# Nanobody design against a Thermosporothrix ester cyclase

The site on this ester cyclase from Thermosporothrix posed a problem of mixed chemistry. Aromatic and aliphatic side chains lay among glutamines, histidines, acidic residues and loop backbone, so a binder had to cover greasy surface while leaving polar groups with hydrogen-bond partners.

Target sequence: MSSKAVVSQLVEAWNADDMVRFYDCFAEQCVFHSLEDFGLPPTLAGYRQIISAFVAGFSERRMTLLELVAQDERVAVLVREEGRHTGPWQGIAPTNKRVQFEEAAFYRLAHGKIVEWRLVANPAQLLHQLHS

Starting nanobody (VHH): QVQLQESGGGLVQPGGSLRLSCAASGSVFRINSMGWYRQVPGKERELVATIYRNGDTVFADSARGRFTISRGNAKNTVYLQMNNLKPEDTAVYYCWSFSFASGGGETWGQGTQVTVSS

Predicted structure:
């Protein structure tokens, strides 16, 4: 299975709200570099904590691939995330606002699983939408 | 578990300044963000300012340009510098923190009164 196909399956699982399939794309020992920015360990367990919080906070979630570049075991994507703020997020009570923001993610694959993940994002972009 | 201790409230004249402090203790390495909310009696708490672990800040419109939020050297203390205070800034100010880890959650301080009156 190509590296591109695994990342495409990740996006499909997200859009289907199939969190079991979503997390199955990651190796148990996957390194999640960017989680320190959220006070979380760089592990799948840390990733589950922030993803579960986001899923609880936003309904009607959709990830749209804007750009995808793949070479060998590495994939980089630019995505647009959308959702509606119907639960708490970072302590902010639900506002019912629709939100939209972009993120870039970098994946490394081994044996059909993601073994390394890095996020480049502007988390203030989402938070400004909720507070405005 | 995180605990928050506030200080710095008081009475000031319009146009004056105050600096609020909040010291966090306990599992402080797990804190994602800290900040300040305020509450006027009979109204809901409203955001004043938040500072995130990565240094990003968010301000309510009423605070932008007059208030600043910063971290102390130990990163366990957060300051709210309030300048050009107006009577409508009178409220109880609460320190607040949020963590994603261990079930996620908010922690609140006990509140400190800020009164802007001549």
């Amino acid at each position: 299975m190509s590296s591109k196909a695994v990342v495409s399956q990740l996006v499909e699982a997200w859009n289907a709200d199939d969190m079991v399939r979503f997390y199955d794309c990651f190796a148990e020992q996957c390194v999640f570099h960017s989680l320190e920015d959220f006070g979380l360990p760089p592990t799948l367990a840390g990733y589950r904590q922030i993803i579960s919080a986001f899923v609880a906070g936003f309904s009607e979630r959709r990830m749209t691939l804007l750009e995808l570049v793949a070479q060998d075991e590495r994939v980089a994507v630019l995505v647009r995330e959308e959702g509606r703020h119907t639960g708490p997020w970072q302590g902010i009570a639900p506002t019912n606002k629709r939100v939209q923001f972009e993120e870039a993610a970098f994946y490394r694959l081994a044996h059909g699983k993601i073994v390394e993940w890095r996020l480049v994002a502007n988390p203030a972009q989402l938070l400004h939408q909720l507070h405005s | 578990q995180v605990q928050l201790q506030e200080s710095g409230g008081g009475l000031v004249q319009p146009g004056g300044s105050l600096r609020l402090s909040c010291a966090a203790s306990g599992s402080v390495f797990r804190i994602n963000s800290m900040g300040w909310y305020r509450q006027v009696p009979g109204k809901e708490r409203e955001l004043v300012a938040t500072i995130y672990r990565n240094g990003d800040t968010v301000f309510a419109d009423s605070a932008r340009g007059r208030f600043t939020i910063s971290r102390g050297n130990a990163k366990n203390t957060v300051y709210l510098q309030m300048n050009n205070l107006k009577p409508e800034d009178t409220a109880v100010y609460y320190c607040w923190s949020f963590s994603f880890a261990s079930g996620g959650g908010e922690t609140w301080g006990q509140g400190t009164q800020v009164t802007v009156s001549s």

All structures and outcomes here were computed, not measured. Numbering runs sequentially along each chain, without an antibody scheme, and mutations always refer to the binder.

At the start, the binder's CDR3 loop set Phe100 against target Phe38, Leu40, Ile50, Ala53, Trp89 and Gln90. CDR2 reached the target from Glu36 to Gly39 and along the helix bearing Leu127, His128 and His131, while Asn32 in CDR1 hydrogen-bonded to target Gln90. Each candidate was built on and compared with the baseline, the best design up to that point.

Candidate 1. Introducing F98Y in CDR3 left predicted binding about the same. The binder's Phe98 had rested on target Gln90 and Gly91, whereas tyrosine kept only Gln90. Its added hydroxyl found no hydrogen-bond partner on the target, and the starting design remained the baseline.

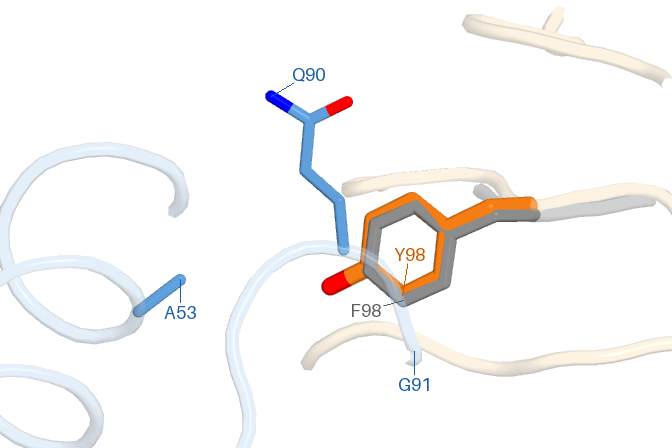
F98Y, with the old side chain in gray, the new one in orange, and target Ala53, Gln90 and Gly91 in blue. These views use one predicted model apiece and draw its polar contacts as dashes; the description keeps to bonds found in a majority of the models.

Candidate 2. With V58F in CDR2, the predicted affinity rose. Both side chains lay against target His128 and His131, but a phenyl ring probably covered the flat histidines better than the short valine. Elsewhere, binder Trp96 took over target Gly91 from Phe98, and binder Arg53 lost target Asp37. V58F entered the baseline.

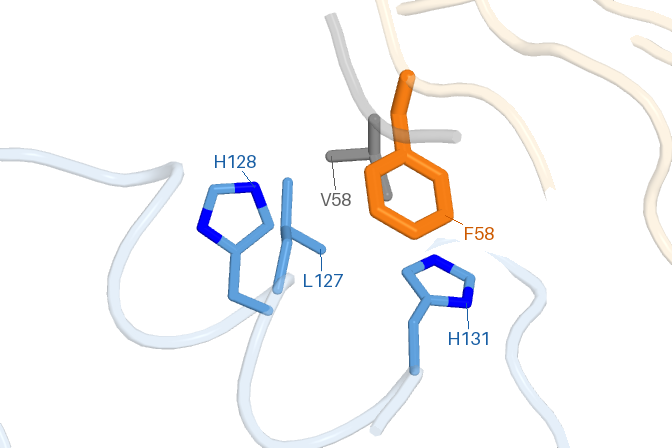
V58F beside target Leu127, His128 and His131.

Candidate 3. Carrying R30Y and F100S, the binder was predicted to bind far worse than the baseline. No reliable complex emerged, and both were discarded. Arg30 in CDR1 had only grazed target Phe38 and Gly39, whereas Phe100 had occupied a largely hydrophobic patch. A small, polar serine there was the likelier cause, although the pair did not separate the effects.

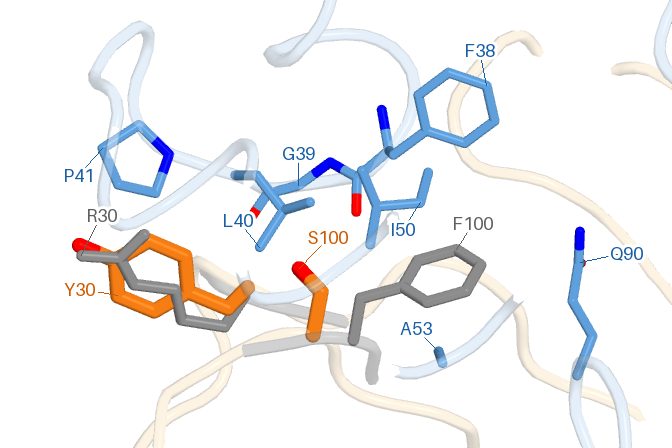
R30Y and F100S overlaid on the baseline pose, near target Phe38, Leu40 and Ile50.

Candidate 4. The mutation W96T was made at the base of CDR3, and the computed outcome was essentially no change. Threonine gave up the tryptophan's contacts with target Gln90 and Gly91, and binder Glu106 also left Gly91. New hydrogen bonds from binder Tyr37 and Tyr52 to the target backbone at Ala93 and Gln90, respectively, may have compensated. The baseline kept Trp96.

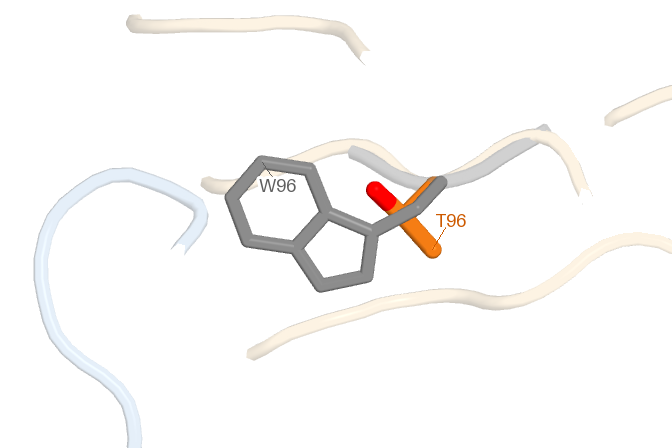
W96T with the old binder overlaid on the new pose and no target residue near enough to draw.

Candidate 5. Introducing N32V and Y52N sharply lowered predicted binding, leaving the binder's placement uncertain. In the baseline, Asn32 had brushed target Asp37, Phe38 and Gln90, and Tyr52 in CDR2 had leaned on target Leu127. Losing either a polar group near the glutamine or a ring against the leucine could have mattered. Neither mutation was kept.

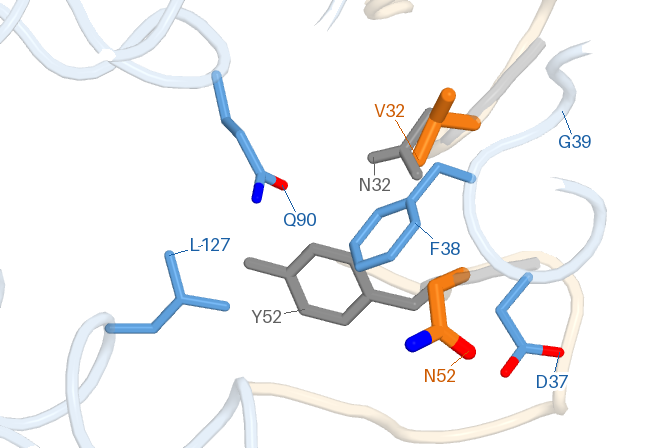
N32V and Y52N overlaid on the baseline pose, near target Phe38, Gln90 and Leu127.

Candidate 6. With F100Q alone, the predicted affinity fell steeply, and no dependable pose was found. This isolated the importance of the binder's Phe100, which was retained. A flexible, polar amide was presumably a poor substitute for a ring among target Phe38, Leu40, Ile50 and Trp89.

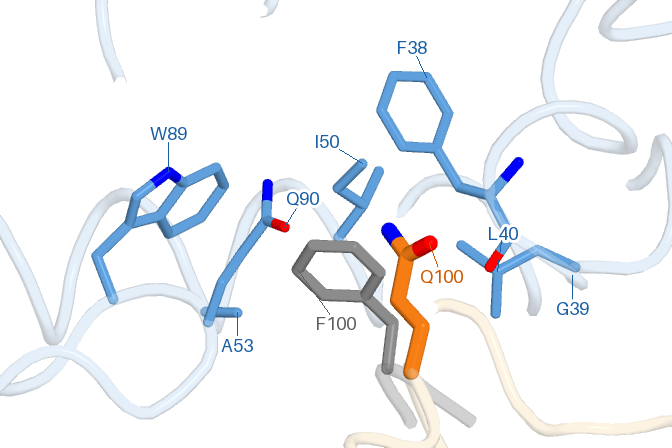
F100Q overlaid on the baseline pose, among target Phe38, Leu40, Ile50 and Trp89.

Candidate 7. Carrying Y52L and F100L, the binder was modelled as binding worse than the baseline. Leu52 still met target Leu127, but Leu100 kept only target Phe38, suggesting that hydrophobicity without the ring's reach was insufficient. Binder Asn32, Ser33 and Tyr37 gained hydrogen bonds to the target backbone, while Arg53 lost its own. The pair was dropped.

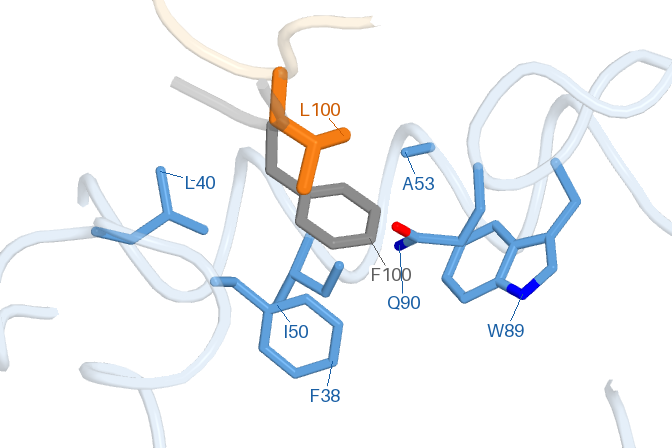
F100L among target Phe38, Leu40, Ile50 and Trp89.

Candidate 8. Two mutations were made, R53L and E106R, and the predicted outcome was a large decline, with no trustworthy pose. Arg53 in CDR2 had hydrogen-bonded to the backbone of target Glu36, which a leucine side chain cannot do. E106R reversed a CDR3 charge next to target Gly91. Either could have been responsible, and both were rejected.

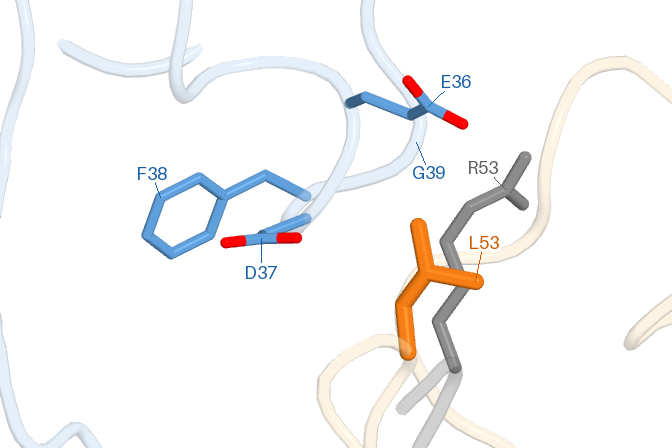
R53L beside target Glu36, Asp37, Phe38 and Gly39.

Candidate 9. Introducing S33T in CDR1 left predicted binding intact. Threonine hydrogen-bonded to target Gln90, which serine had hardly reached, but binder Arg53 and Glu106 lost touch with target Gly39 and Gly91, respectively. The changes apparently balanced, and Ser33 stayed.

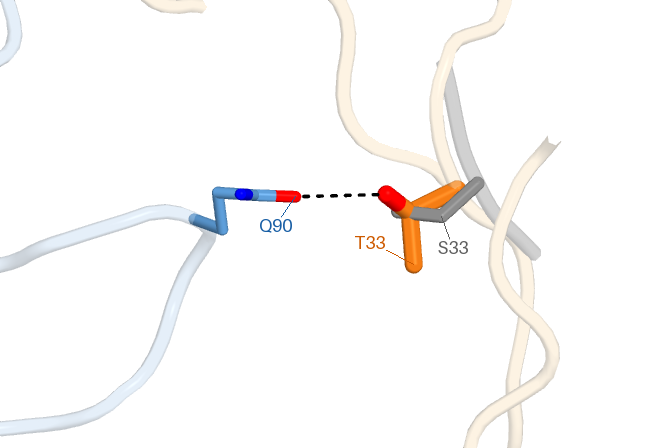
S33T beside target Gln90.

Candidate 10. With F58L and F100W, the computed affinity fell sharply, and the binder could not be placed with confidence. Leucine removed the ring facing target His128 and His131, while tryptophan may have been too bulky for the space among target Phe38, Ile50 and Trp89. Their separate costs were unknown, and neither was adopted.

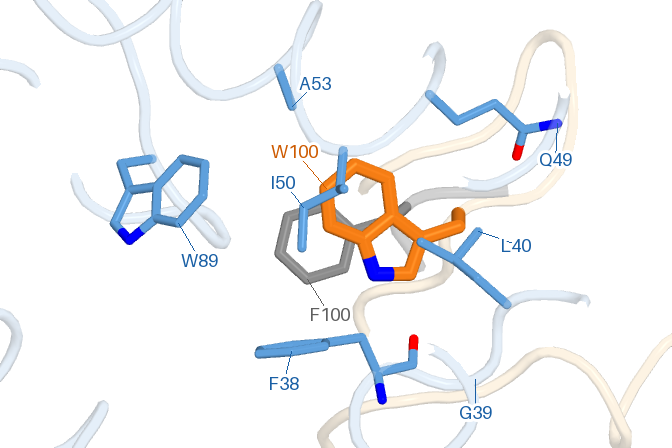
F100W overlaid on the baseline pose, among target Phe38, Leu40, Ile50 and Trp89.

Candidate 11. Carrying F58W and S102K, the binder was expected to bind worse than the baseline. The pose shifted, and Trp58 held target His131 but lost His128. Position 102 in CDR3 kept its hydrogen bond to target Gln49, made through the binder's backbone. The larger ring may have fitted less well, though an effect of the lysine was not excluded. Both were set aside.

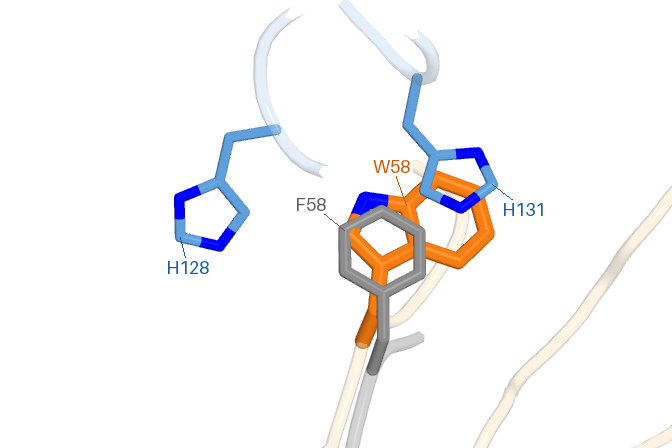
F58W beside target His128 and His131.

Candidate 12. The mutations F98N and A101H were made in CDR3, and the modelled outcome was a severe decline. Asparagine removed the ring lying on target Gln90, and histidine added bulk where alanine had skimmed target Leu40 and Gln49. Without a credible pose, lost packing could not be told apart from crowding. The baseline stood.

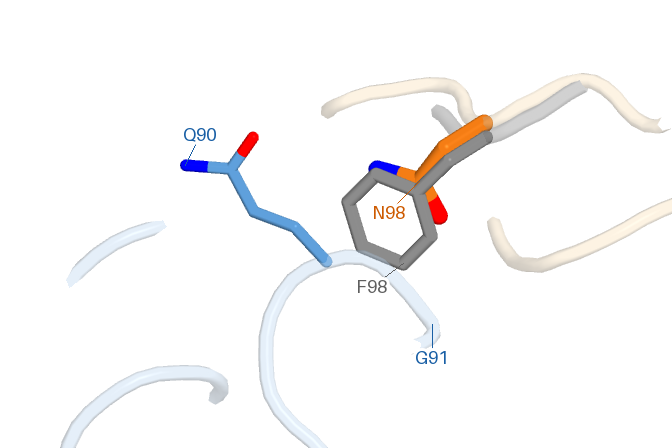
F98N overlaid on the baseline pose, near target Gln90 and Gly91.

Candidate 13. Introducing F58E greatly lowered predicted binding and gave no reliable complex. Glutamate might seem a partner for target His128 and His131, but histidine is mostly uncharged near neutral pH. That surface probably favored nonpolar packing, as both valine and phenylalanine had offered. The binder kept Phe58.

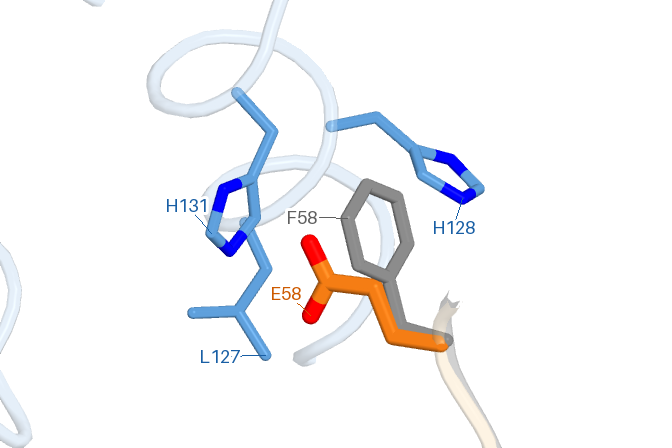
F58E overlaid on the baseline pose, near target Leu127, His128 and His131.

Candidate 14. With F58H and E106R, the predicted affinity dropped far below the baseline's, and the pose was unresolved. Histidine offered target His128 and His131 a smaller, more polar ring, and arginine replaced the glutamate beside target Gly91. E106R had now appeared in two large declines, but never alone, so its share was unclear. Neither was carried forward.

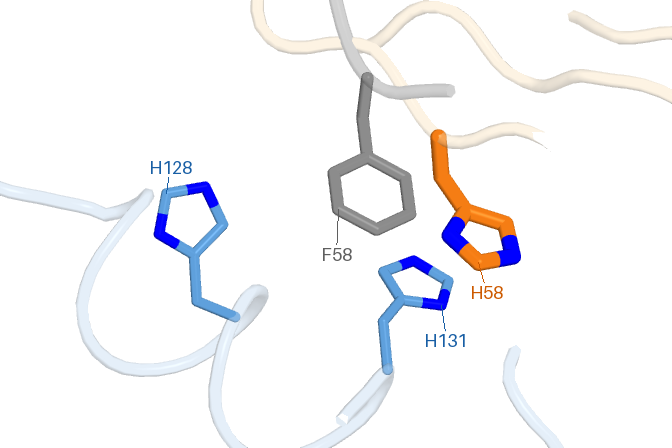
F58H beside target His128 and His131.

Candidate 15. Carrying F98W and E106I, the binder was predicted to bind better than the baseline. Where Phe98 had met only Gln90, Trp98 spread across target Pro88, Trp89, Gln90 and Gly91. Ile106 touched Gly91 more lightly than glutamate had. Binder Ser33 and Tyr37 gained hydrogen bonds to the target backbone at Gln90 and Ala93. The broad indole plausibly seated this loop better, though it was not tested alone. Both joined the baseline.

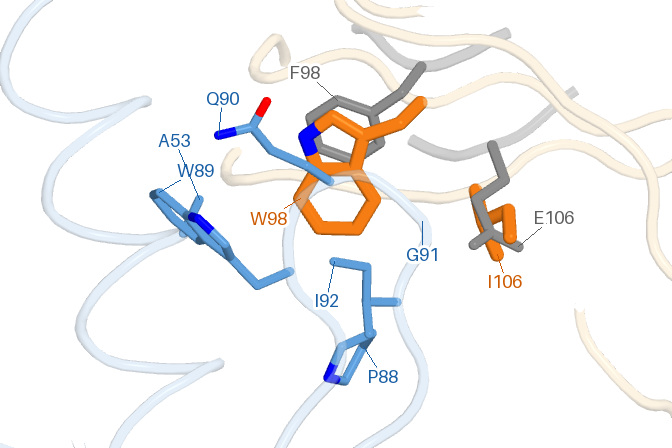
F98W and E106I near target Pro88, Trp89, Gln90 and Gly91.

Candidate 16. Two mutations were made, N54W and G103H, and the predicted outcome was an improvement. Asn54 in CDR2 had made no lasting contact, but tryptophan reached the hydrophobic target residues Phe38, Pro123 and Leu127. In CDR3, histidine packed against and hydrogen-bonded to target Ser52, which glycine had only grazed. Either or both could have helped, and both were kept.

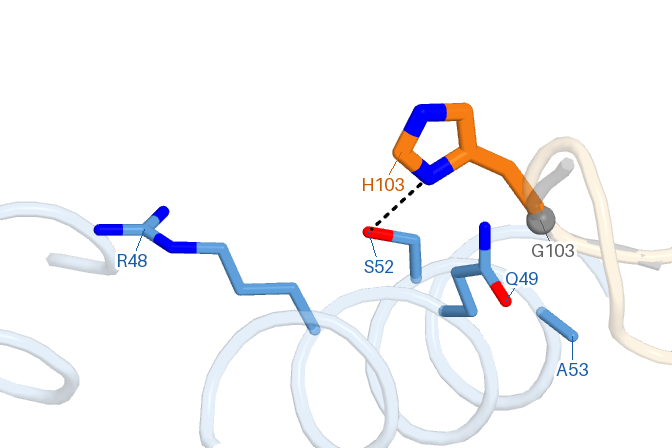
G103H near target Arg48, Gln49, Ser52 and Ala53.

Candidate 17. Introducing F58I and H103G lowered predicted binding. Ile58 retained the phenylalanine's partners, target Leu127, His128 and His131, and binder Leu47 gained contact with His131. Reverting to glycine removed the hydrogen bond and packing at target Ser52. That was the clearest loss, although removing the ring at 58 may have contributed. The baseline was unchanged.

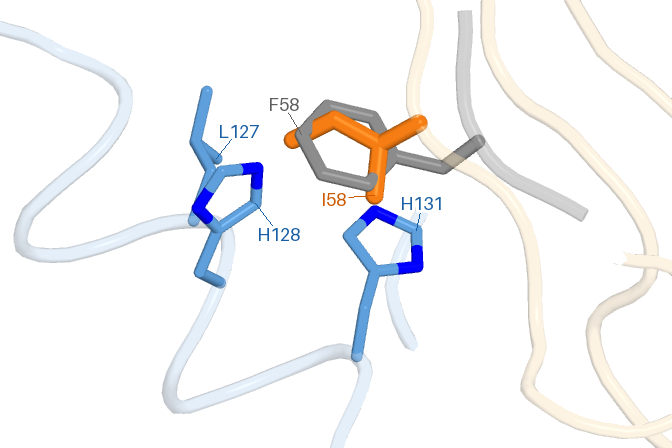
F58I beside target Leu127, His128 and His131.

Candidate 18. With A101P and G104M, the computed affinity fell. Both CDR3 positions had made only glancing contacts, including target Gln49. Proline stayed marginal, and methionine found no steady partner. Binder His103 lost its hold on target Ser52, and binder Trp98 lost target Trp89, suggesting that adding proline or removing glycine reshaped the loop. Both were discarded.

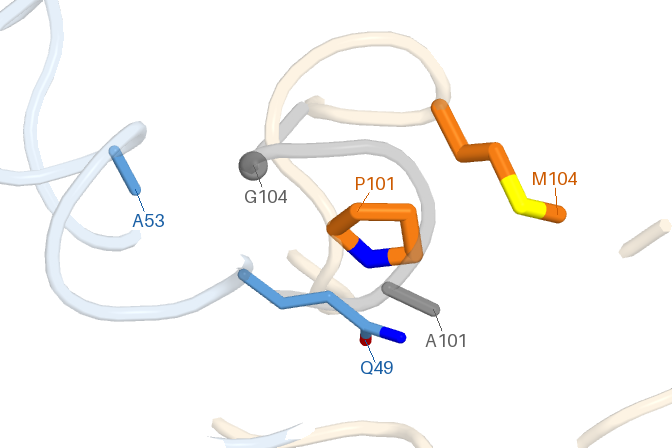
A101P and G104M near target Gln49 and Ala53.

The best design was candidate 16, carrying N54W, V58F, F98W, G103H and E106I. It was predicted to bind far better than the start, with moderate confidence in its modelled interface.

Final sequence: QVQLQESGGGLVQPGGSLRLSCAASGSVFRINSMGWYRQVPGKERELVATIYRWGDTFFADSARGRFTISRGNAKNTVYLQMNNLKPEDTAVYYCWSWSFASHGGITWGQGTQVTVSS

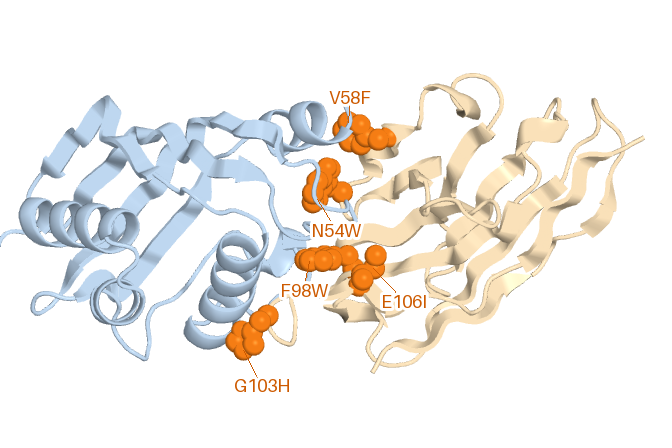
The final complex, with the target in pale blue, the binder in pale orange and the mutated side chains as orange spheres.

Overall, the predictions favored aromatic side chains matched in size to each patch. The clearest cases were binder Phe100, among target Phe38, Leu40, Ile50 and Trp89, and binder Phe58, against target His128 and His131. Paired mutations supported Trp98 along the target's Pro88 to Gly91 loop, accompanied by Ile106, and Trp54 near target Pro123, accompanied by a hydrogen-bonding His103 at target Ser52. Binder Ser33, Tyr37 and Arg53 supplied hydrogen bonds to the target backbone.

The predictions disfavored a polar side chain at binder position 100 and a negative charge at 58. With less certainty, because the mutations came in pairs, they also argued against resizing either phenylalanine, removing the rings at 52 or 98, replacing Arg53, placing arginine at 106, and stiffening CDR3 around His103.